# Shaping a nanobody against a bacterial VOC family protein

Our target is a bacterial protein of the vicinal oxygen chelate, or VOC, family. The site we are looking at combines two helical stretches with neighbouring strand and loop residues.

Here is the target: MNPPSSPARILAYDHIGIRVSDRRRAMAFYQALGFVESASFPLFEANEMLSPDGVRINLIFNGARTRDAHNVLLDAPVKRPGMTHPAFIVDDLQALQRWLGEEGIVITEGPHHIGPRRVALFIRDPDGNVLEFNQLVEGDAQ

And here is the starting nanobody, our binder: QVQLQESGGGLVQAGGSLRLSCAASGSLSKFRYVGWYRQAPGKQREFVAISFLGRIYYAGSVKGRFTISRDNAKNTVYLQMNSLEPEDTAVYYCNVLRKLEQYWGQGTQVTVSA

The two are predicted to dock like this:
Amino acid sequence: MNPPSSPARILAYDHIGIRVSDRRRAMAFYQALGFVESASFPLFEANEMLSPDGVRINLIFNGARTRDAHNVLLDAPVKRPGMTHPAFIVDDLQALQRWLGEEGIVITEGPHHIGPRRVALFIRDPDGNVLEFNQLVEGDAQ
Amino acid sequence: QVQLQESGGGLVQAGGSLRLSCAASGSLSKFRYVGWYRQAPGKQREFVAISFLGRIYYAGSVKGRFTISRDNAKNTVYLQMNSLEPEDTAVYYCNVLRKLEQYWGQGTQVTVSA
């Protein structure tokens, strides 16, 4: 009788892929958020972007250009199933908000509370992909 | 419009040091993103060091050997490169980002001989 094997474990979240239409424009946008290119995959028209604190995304450069900031899932009158957006934790949402203003990046929603211990804001990249940023905050003592 | 000019490259023996300078035509204090990148022959341009929103980040291959700094009064970004290795041979580029536009210098050659 063979000994039982251990089941495989999902150990961590690794990254999300984000399809974009223009490499130069997308690179400038995601670099403005603190990401740098850590690897390139030319055969897949993609790269890896890494924040200095280890957050990883992939950009996939084969997207068709759409109208600026238009999101094919969220802006359509028919709500089709799909992945809508990644969300990130930041240490200082107010500092991020000021920086986004300096870069001319429009905040499309928030800041507002999502529950008592979380404040969130939303932006869009140049292709209309939605990004959410959260700061974990202390709730009021009751 | 920002113009960037790198200087300080050259030939150096392994284990040596160089200090690169990048002069900016405008006030450097307005740029919350400044960095150094490099491109070796036949390779893609790669990140070396950035100063971003008051924080400093290095590529793993140069961490502990290279130091980015800036002097806002002189409108100059520096890259101090110590303990140079032949693998550091590349054209080094200064980079700033503002209003979602990237600005690049023309580059300065660094060659590290064995």

Numbering runs sequentially along each chain and follows no antibody scheme. Every structure and every effect on binding here comes from computation, not experiment.

At the outset, the binder's CDR1 puts Arg32 against target Trp99 and Glu102, and Tyr33 against target Gln31. In CDR2, Phe52 covers target Ala32, Leu33, Gly34 and Trp99. In CDR3, Leu97 rests on target Ala28 and Ala32, and Leu100 on target Phe29 and Ile105. Each design is made from the best so far, which we call the template.

## Tyr33→Phe + Leu97→Asn

With Tyr33→Phe + Leu97→Asn in place, the target is predicted to be engaged far worse than by the template. The ring beside target Gln31 loses its hydroxyl, and the leucine on target Ala28 and Ala32 becomes an amide. No reliable pose emerges. A polar group may suit those alanines poorly, but we cannot separate the two mutations.

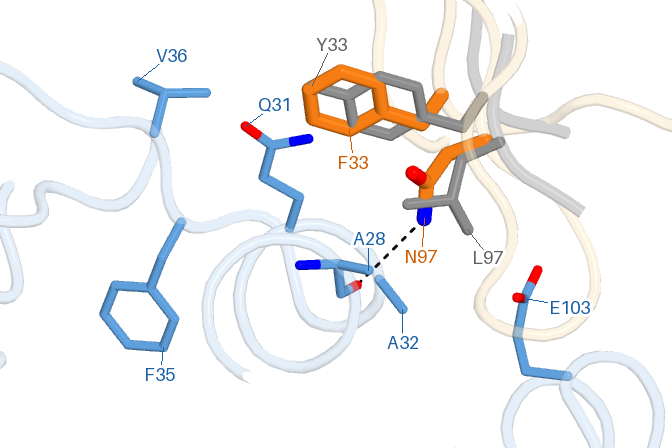
Leu97→Asn and Tyr33→Phe near target Ala28, Gln31 and Ala32, with old side chains gray, new ones orange and target residues blue. Dashes in these pictures mark polar contacts in a single prediction; the description keeps to bonds found in a majority of the models.

## Arg32→Lys + Ile56→Thr

The mutant Arg32→Lys + Ile56→Thr shows enhanced predicted binding. Lysine does what arginine did, lying against target Trp99 and pairing its charge with target Glu102. Binder position 56 makes no lasting contact before or after, so the contacts do not explain the gain. This becomes our template.

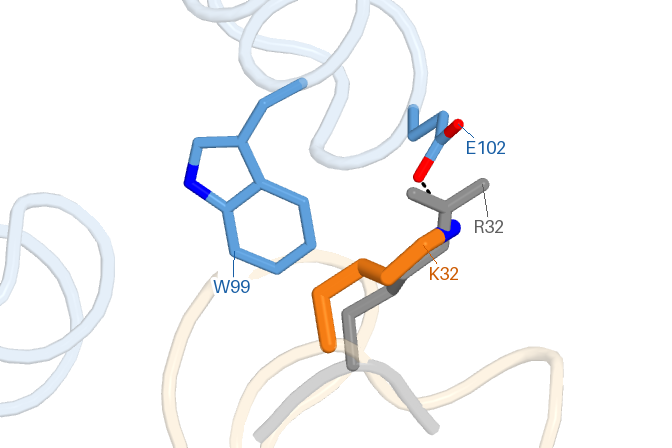
Arg32→Lys beside target Trp99 and Glu102.

## Arg55→His + Leu100→Lys

Following Arg55→His + Leu100→Lys, the complex is predicted to be far less stable. In the template, binder Arg55 forms a salt bridge with target Asp91, while Leu100 sits on target Phe29 and Ile105. The mutant cannot be placed with confidence. Plausibly, it removes a useful charge and adds another where the surface is nonpolar.

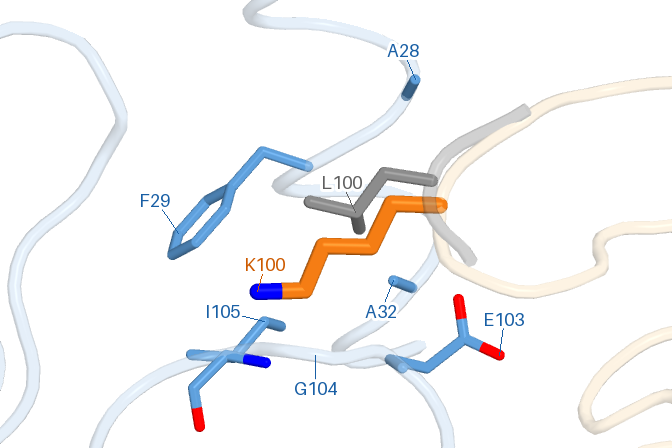
Leu100→Lys, laid onto the template's pose, near target Phe29, Glu103 and Ile105.

## Phe52→Val + Arg98→His + Leu100→Phe

Introduced into the template, Phe52→Val + Arg98→His + Leu100→Phe produces a large loss in predicted binding. Binder Arg98 only grazes target Glu103, so suspicion falls on the other two. Valine may be too small for the patch around target Gly34, and phenylalanine too bulky beside target Phe29. Without a dependable pose, that remains inference.

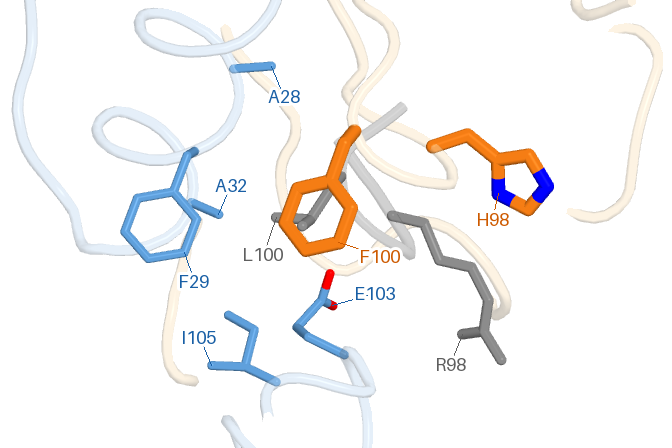
Leu100→Phe and Arg98→His with target Phe29, Glu103 and Ile105.

## Arg55→His + Leu100→Phe

With Arg55→His + Leu100→Phe in place, modelled engagement is far worse than the template's, and the binder finds no convincing position. Binder residue 100 stays hydrophobic this time, so perhaps target Phe29 and Ile105 need leucine's shape. But the arginine that pairs with target Asp91 is gone again, which could also account for a loss.

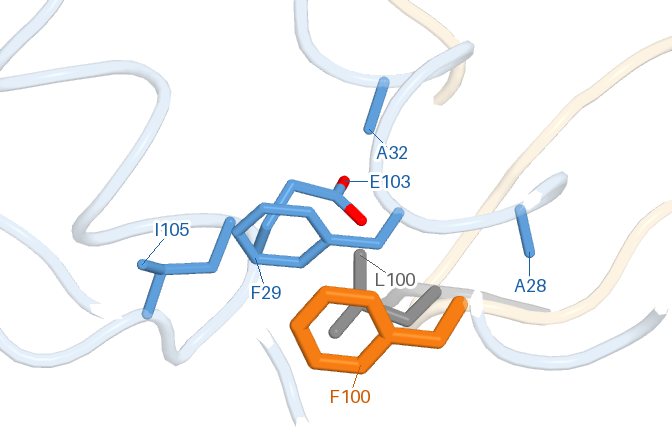
Leu100→Phe among target Ala28, Phe29 and Ile105.

## Phe52→Glu + Arg55→Asn

For the mutant Phe52→Glu + Arg55→Asn, computed binding is greatly diminished. A carboxylate replaces the ring on target Leu33 and Trp99, and target Asp91 loses its positive partner. We have no trustworthy pose, but a more negative CDR2 seems a poor match for a nonpolar patch with acids nearby.

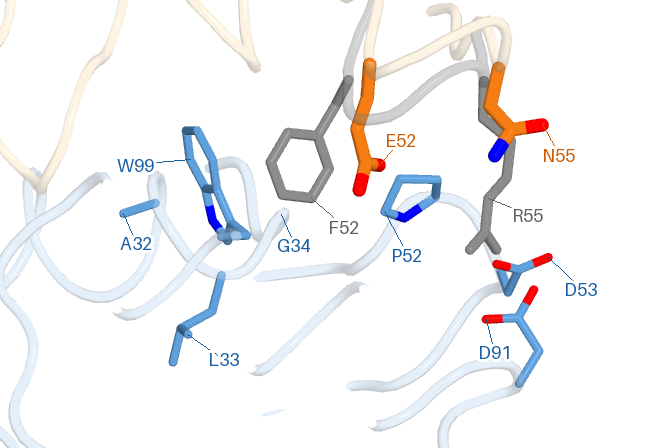
Phe52→Glu and Arg55→Asn, laid onto the template's pose, near target Leu33, Asp53, Asp91 and Trp99.

## Tyr57→Val + Leu97→Lys

Following Tyr57→Val + Leu97→Lys, we expect a far less stable complex. The template's Tyr57 leans on target Pro52, and its Leu97 on target Ala28, Gln31 and Ala32. The mutant's placement is uncertain. Burying a charge against that helix is probably costly, although the lost tyrosine may contribute.

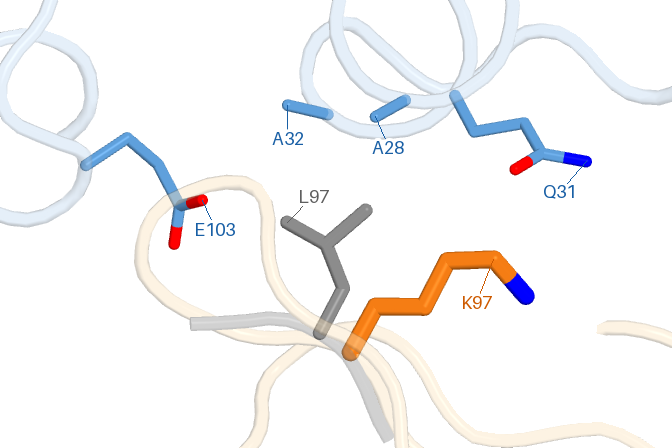
Leu97→Lys with target Ala28, Gln31 and Ala32.

## Phe52→Ile + Arg98→Glu

Introduced into the template, Phe52→Ile + Arg98→Glu produces a loss in predicted binding. Where phenylalanine sat snugly, isoleucine only brushes target Gln31, Ala32, Gly34 and Trp99. Binder position 98 also loses its faint contact with target Glu103. A branched side chain seems a poor substitute for a flat ring, though the added acid may matter too.

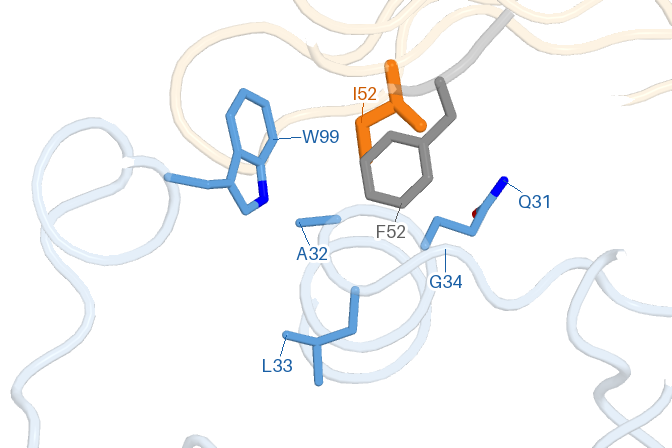
Phe52→Ile beside target Ala32, Leu33, Gly34 and Trp99.

## Lys99→Arg + Gln102→Asn

With Lys99→Arg + Gln102→Asn in place, the target is predicted to be engaged far better. Binder Arg99 keeps lysine's hydrogen bond to the backbone of target Glu102, and its own backbone still bonds to target Glu103, though it packs less against both. Binder Gln102 only skimmed target Met27, Ala28 and Gln31, whereas the shorter asparagine hydrogen-bonds to that Gln31. The new bond is an attractive explanation, but neither mutation is tested alone. Both join the template.

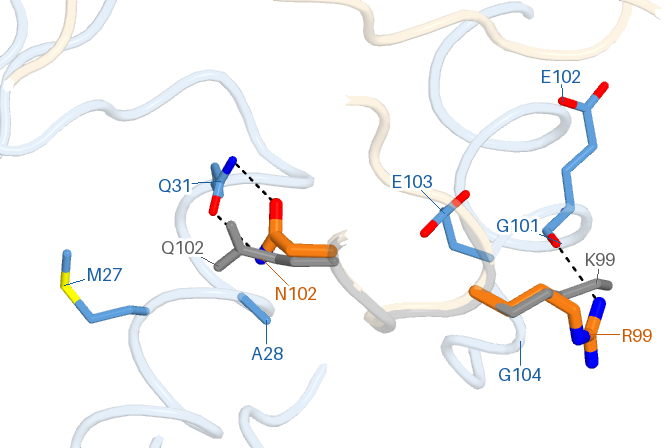
Lys99→Arg and Gln102→Asn with target Gln31, Glu102 and Glu103.

## Tyr33→Glu + Tyr57→Ser

The mutant Tyr33→Glu + Tyr57→Ser has sharply diminished predicted binding. In our new template, Tyr33 hydrogen-bonds to target Gln31; glutamate keeps the contact but loses the bond. Binder Ser57 still touches target Pro52 but no longer reaches target Val36. Binder Arg55 gains contact with that proline, apparently too little to compensate.

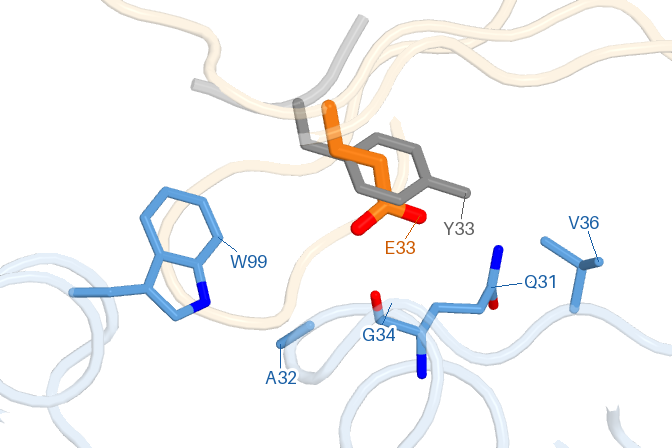
Tyr33→Glu near target Gln31, Val36 and Trp99.

## Tyr57→Gln + Leu100→Gln + Asn102→Thr

Following Tyr57→Gln + Leu100→Gln + Asn102→Thr, the modelled complex is far less stable, with no clear pose. The mutations put at risk the packing against target Val36 and Pro52, the nonpolar contact with target Phe29 and Ile105, and the hydrogen bond to target Gln31. Any of these could matter.

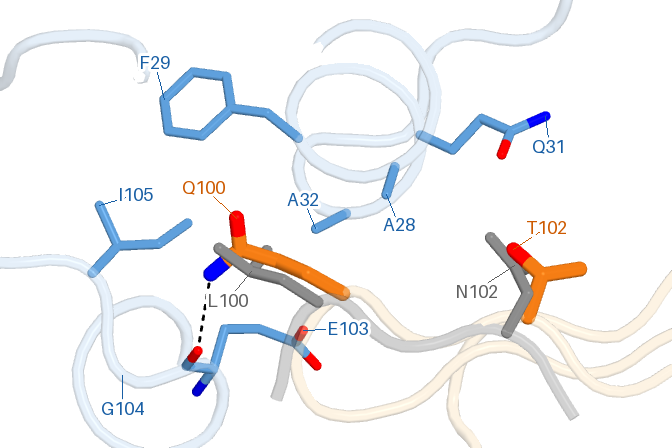
Leu100→Gln and Asn102→Thr with target Phe29, Gln31 and Ile105.

## Lys32→His + Arg55→His

Introduced into the template, Lys32→His + Arg55→His produces a loss in computed binding. Binder His32 stays on target Trp99 but gives up the salt bridge to target Glu102. Binder Arg55, which in this template pairs with target Asp53, becomes a histidine with no steady contact. Histidine is mostly neutral, so the missing charge pairs are the likely cause.

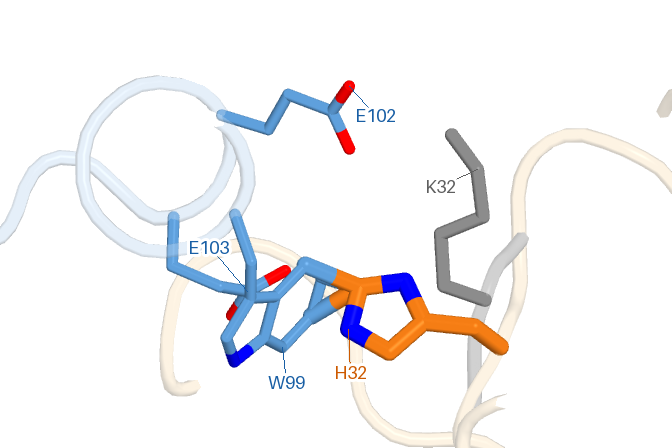
Lys32→His beside target Trp99, Glu102 and Glu103.

## Tyr33→Asp + Leu97→Ala + Leu100→Gly

With Tyr33→Asp + Leu97→Ala + Leu100→Gly in place, predicted engagement is far worse. Trimming both leucines removes much of what covers target Ala28, Phe29, Ala32 and Ile105, while an acid replaces the tyrosine at target Gln31. No credible pose remains, perhaps because so little nonpolar surface is left to bury.

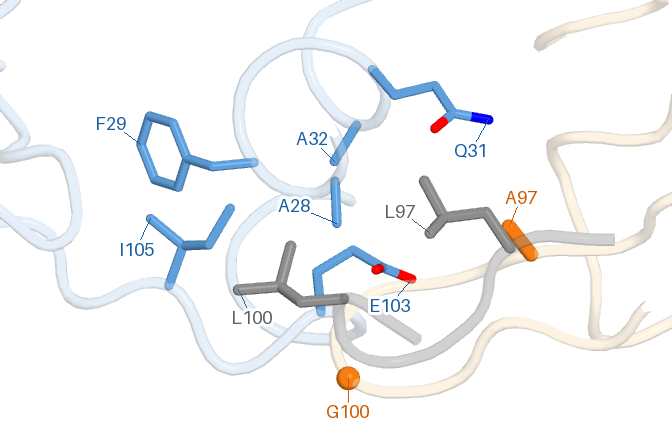
Leu100→Gly and Leu97→Ala, laid onto the template's pose, near target Ala28, Phe29, Ala32 and Ile105.

## Phe52→Ile + Arg98→Tyr + Asn102→His

In the mutant Phe52→Ile + Arg98→Tyr + Asn102→His, expected binding is greatly diminished. Of phenylalanine's partners, isoleucine keeps only target Gly34. Binder Tyr98 still just grazes target Glu103, and binder His102 retains the bond to target Gln31 while adding contact with target Ala28. Elsewhere, binder Leu53 and Arg55 gain contacts with target Pro52, and binder Phe47 leaves target Val36. Losing the ring may let the binder settle differently, but we cannot isolate that effect.

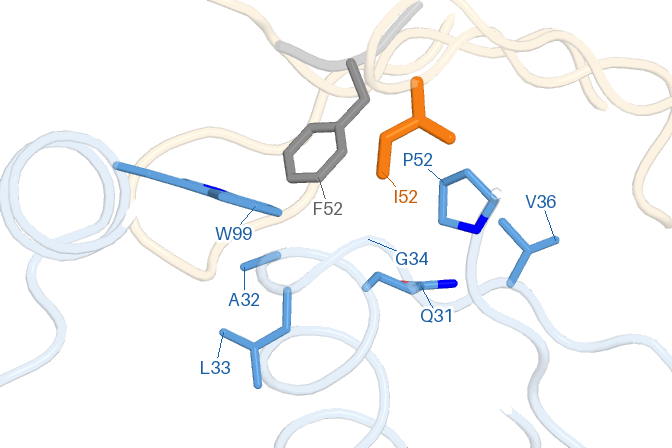
Phe52→Ile near target Leu33, Gly34 and Trp99.

## Tyr33→Glu + Arg98→Thr

Following Tyr33→Glu + Arg98→Thr, the complex is predicted to be far less stable, and the pose is unresolved. The template's Tyr33 bonds to target Gln31, whereas its Arg98 hardly reaches target Glu103. That points toward the acid at binder position 33, though both mutations make the binder more negative against an acid-rich site.

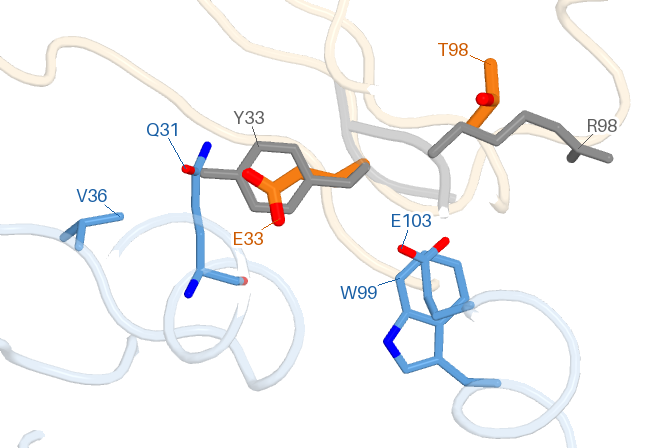
Tyr33→Glu and Arg98→Thr, laid onto the template's pose, near target Gln31, Trp99 and Glu103.

## Phe52→Val + Arg99→Ile

Introduced into the template, Phe52→Val + Arg99→Ile produces a large loss in modelled binding. The ring over target Leu33, Gly34 and Trp99 is removed, and isoleucine's side chain cannot replace arginine's hydrogen bond to the backbone of target Glu102. Either could be responsible, and we have no firm pose to inspect.

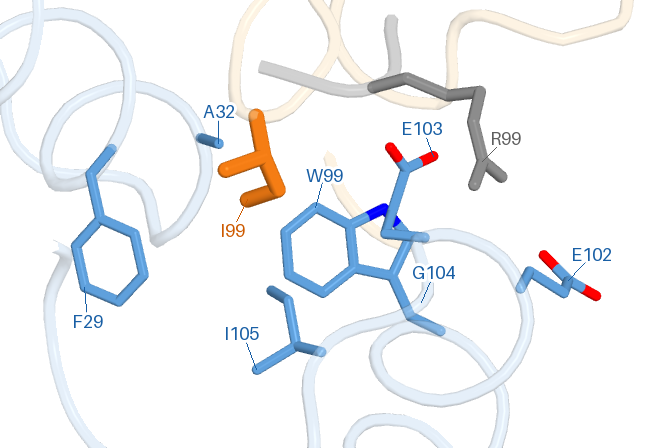
Arg99→Ile near target Trp99, Glu102 and Glu103.

## Tyr33→Asn + Phe52→His + Tyr57→Gly

With Tyr33→Asn + Phe52→His + Tyr57→Gly in place, the target is predicted to be engaged better than by the template. Binder Asn33 hydrogen-bonds to both the side chain and the backbone of target Gln31 and rests against target Trp99. Binder Asn95 now bonds to that glutamine too. Binder His52 keeps a flat ring on target Leu33, Gly34 and Trp99, though it loses target Ala32. Binder Gly57 gives up target Val36 and scarcely reaches target Pro52. The added hydrogen bonds may outweigh the lost packing, but the credit belongs to the three mutations together, and all are kept.

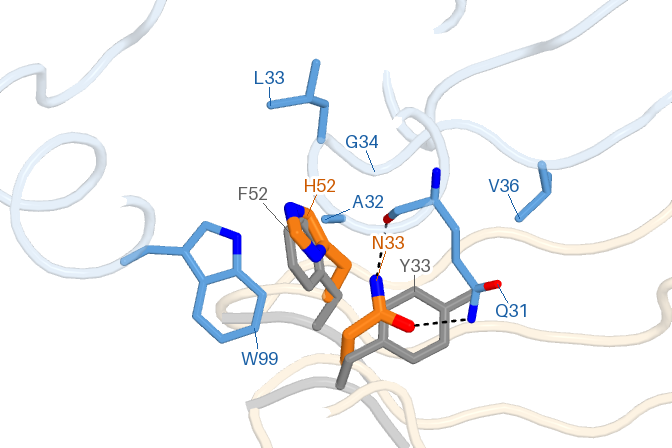
Phe52→His and Tyr33→Asn with target Gln31, Leu33, Gly34 and Trp99.

## What this target wants from a binder

Our best design carries Arg32→Lys + Tyr33→Asn + Phe52→His + Ile56→Thr + Tyr57→Gly + Lys99→Arg + Gln102→Asn. It is predicted to bind far better than the starting nanobody, with a confidently modelled interface.

Here is its sequence: QVQLQESGGGLVQAGGSLRLSCAASGSLSKFKNVGWYRQAPGKQREFVAISHLGRTGYAGSVKGRFTISRDNAKNTVYLQMNSLEPEDTAVYYCNVLRRLENYWGQGTQVTVSA

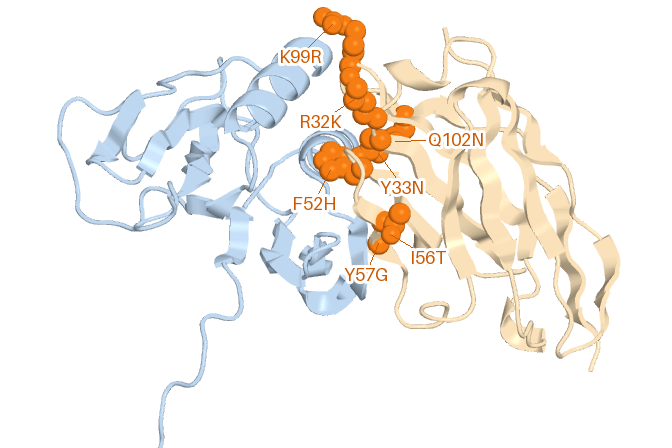
The whole final complex, with the target pale blue, the binder pale orange and the side chains that differ from the start as orange spheres.

Since mutations always come in groups here, our lessons about single positions are inferences. The predictions favor leucines at binder positions 97 and 100, covering target Ala28, Ala32, Phe29 and Ile105; every design that replaces either fares far worse. At binder position 52 they favor a flat ring, phenylalanine or histidine, over target Leu33, Gly34 and Trp99.

Around that core, they favor neutral hydrogen-bonding partners for target Gln31, as the binder's asparagines at 33, 95 and 102 provide. They also favor positive side chains at binder positions 32 and 55, facing target Glu102 and Asp53, and a long donor such as arginine at binder position 99 for the backbone of target Glu102. Binder position 57 can do without its ring, at least in the final combination.

What they disfavor is an acid at binder position 33 or 52, a branched aliphatic side chain at 52, the loss of the salt bridges, and charged, polar, smaller or bulkier substitutes for the leucine pair.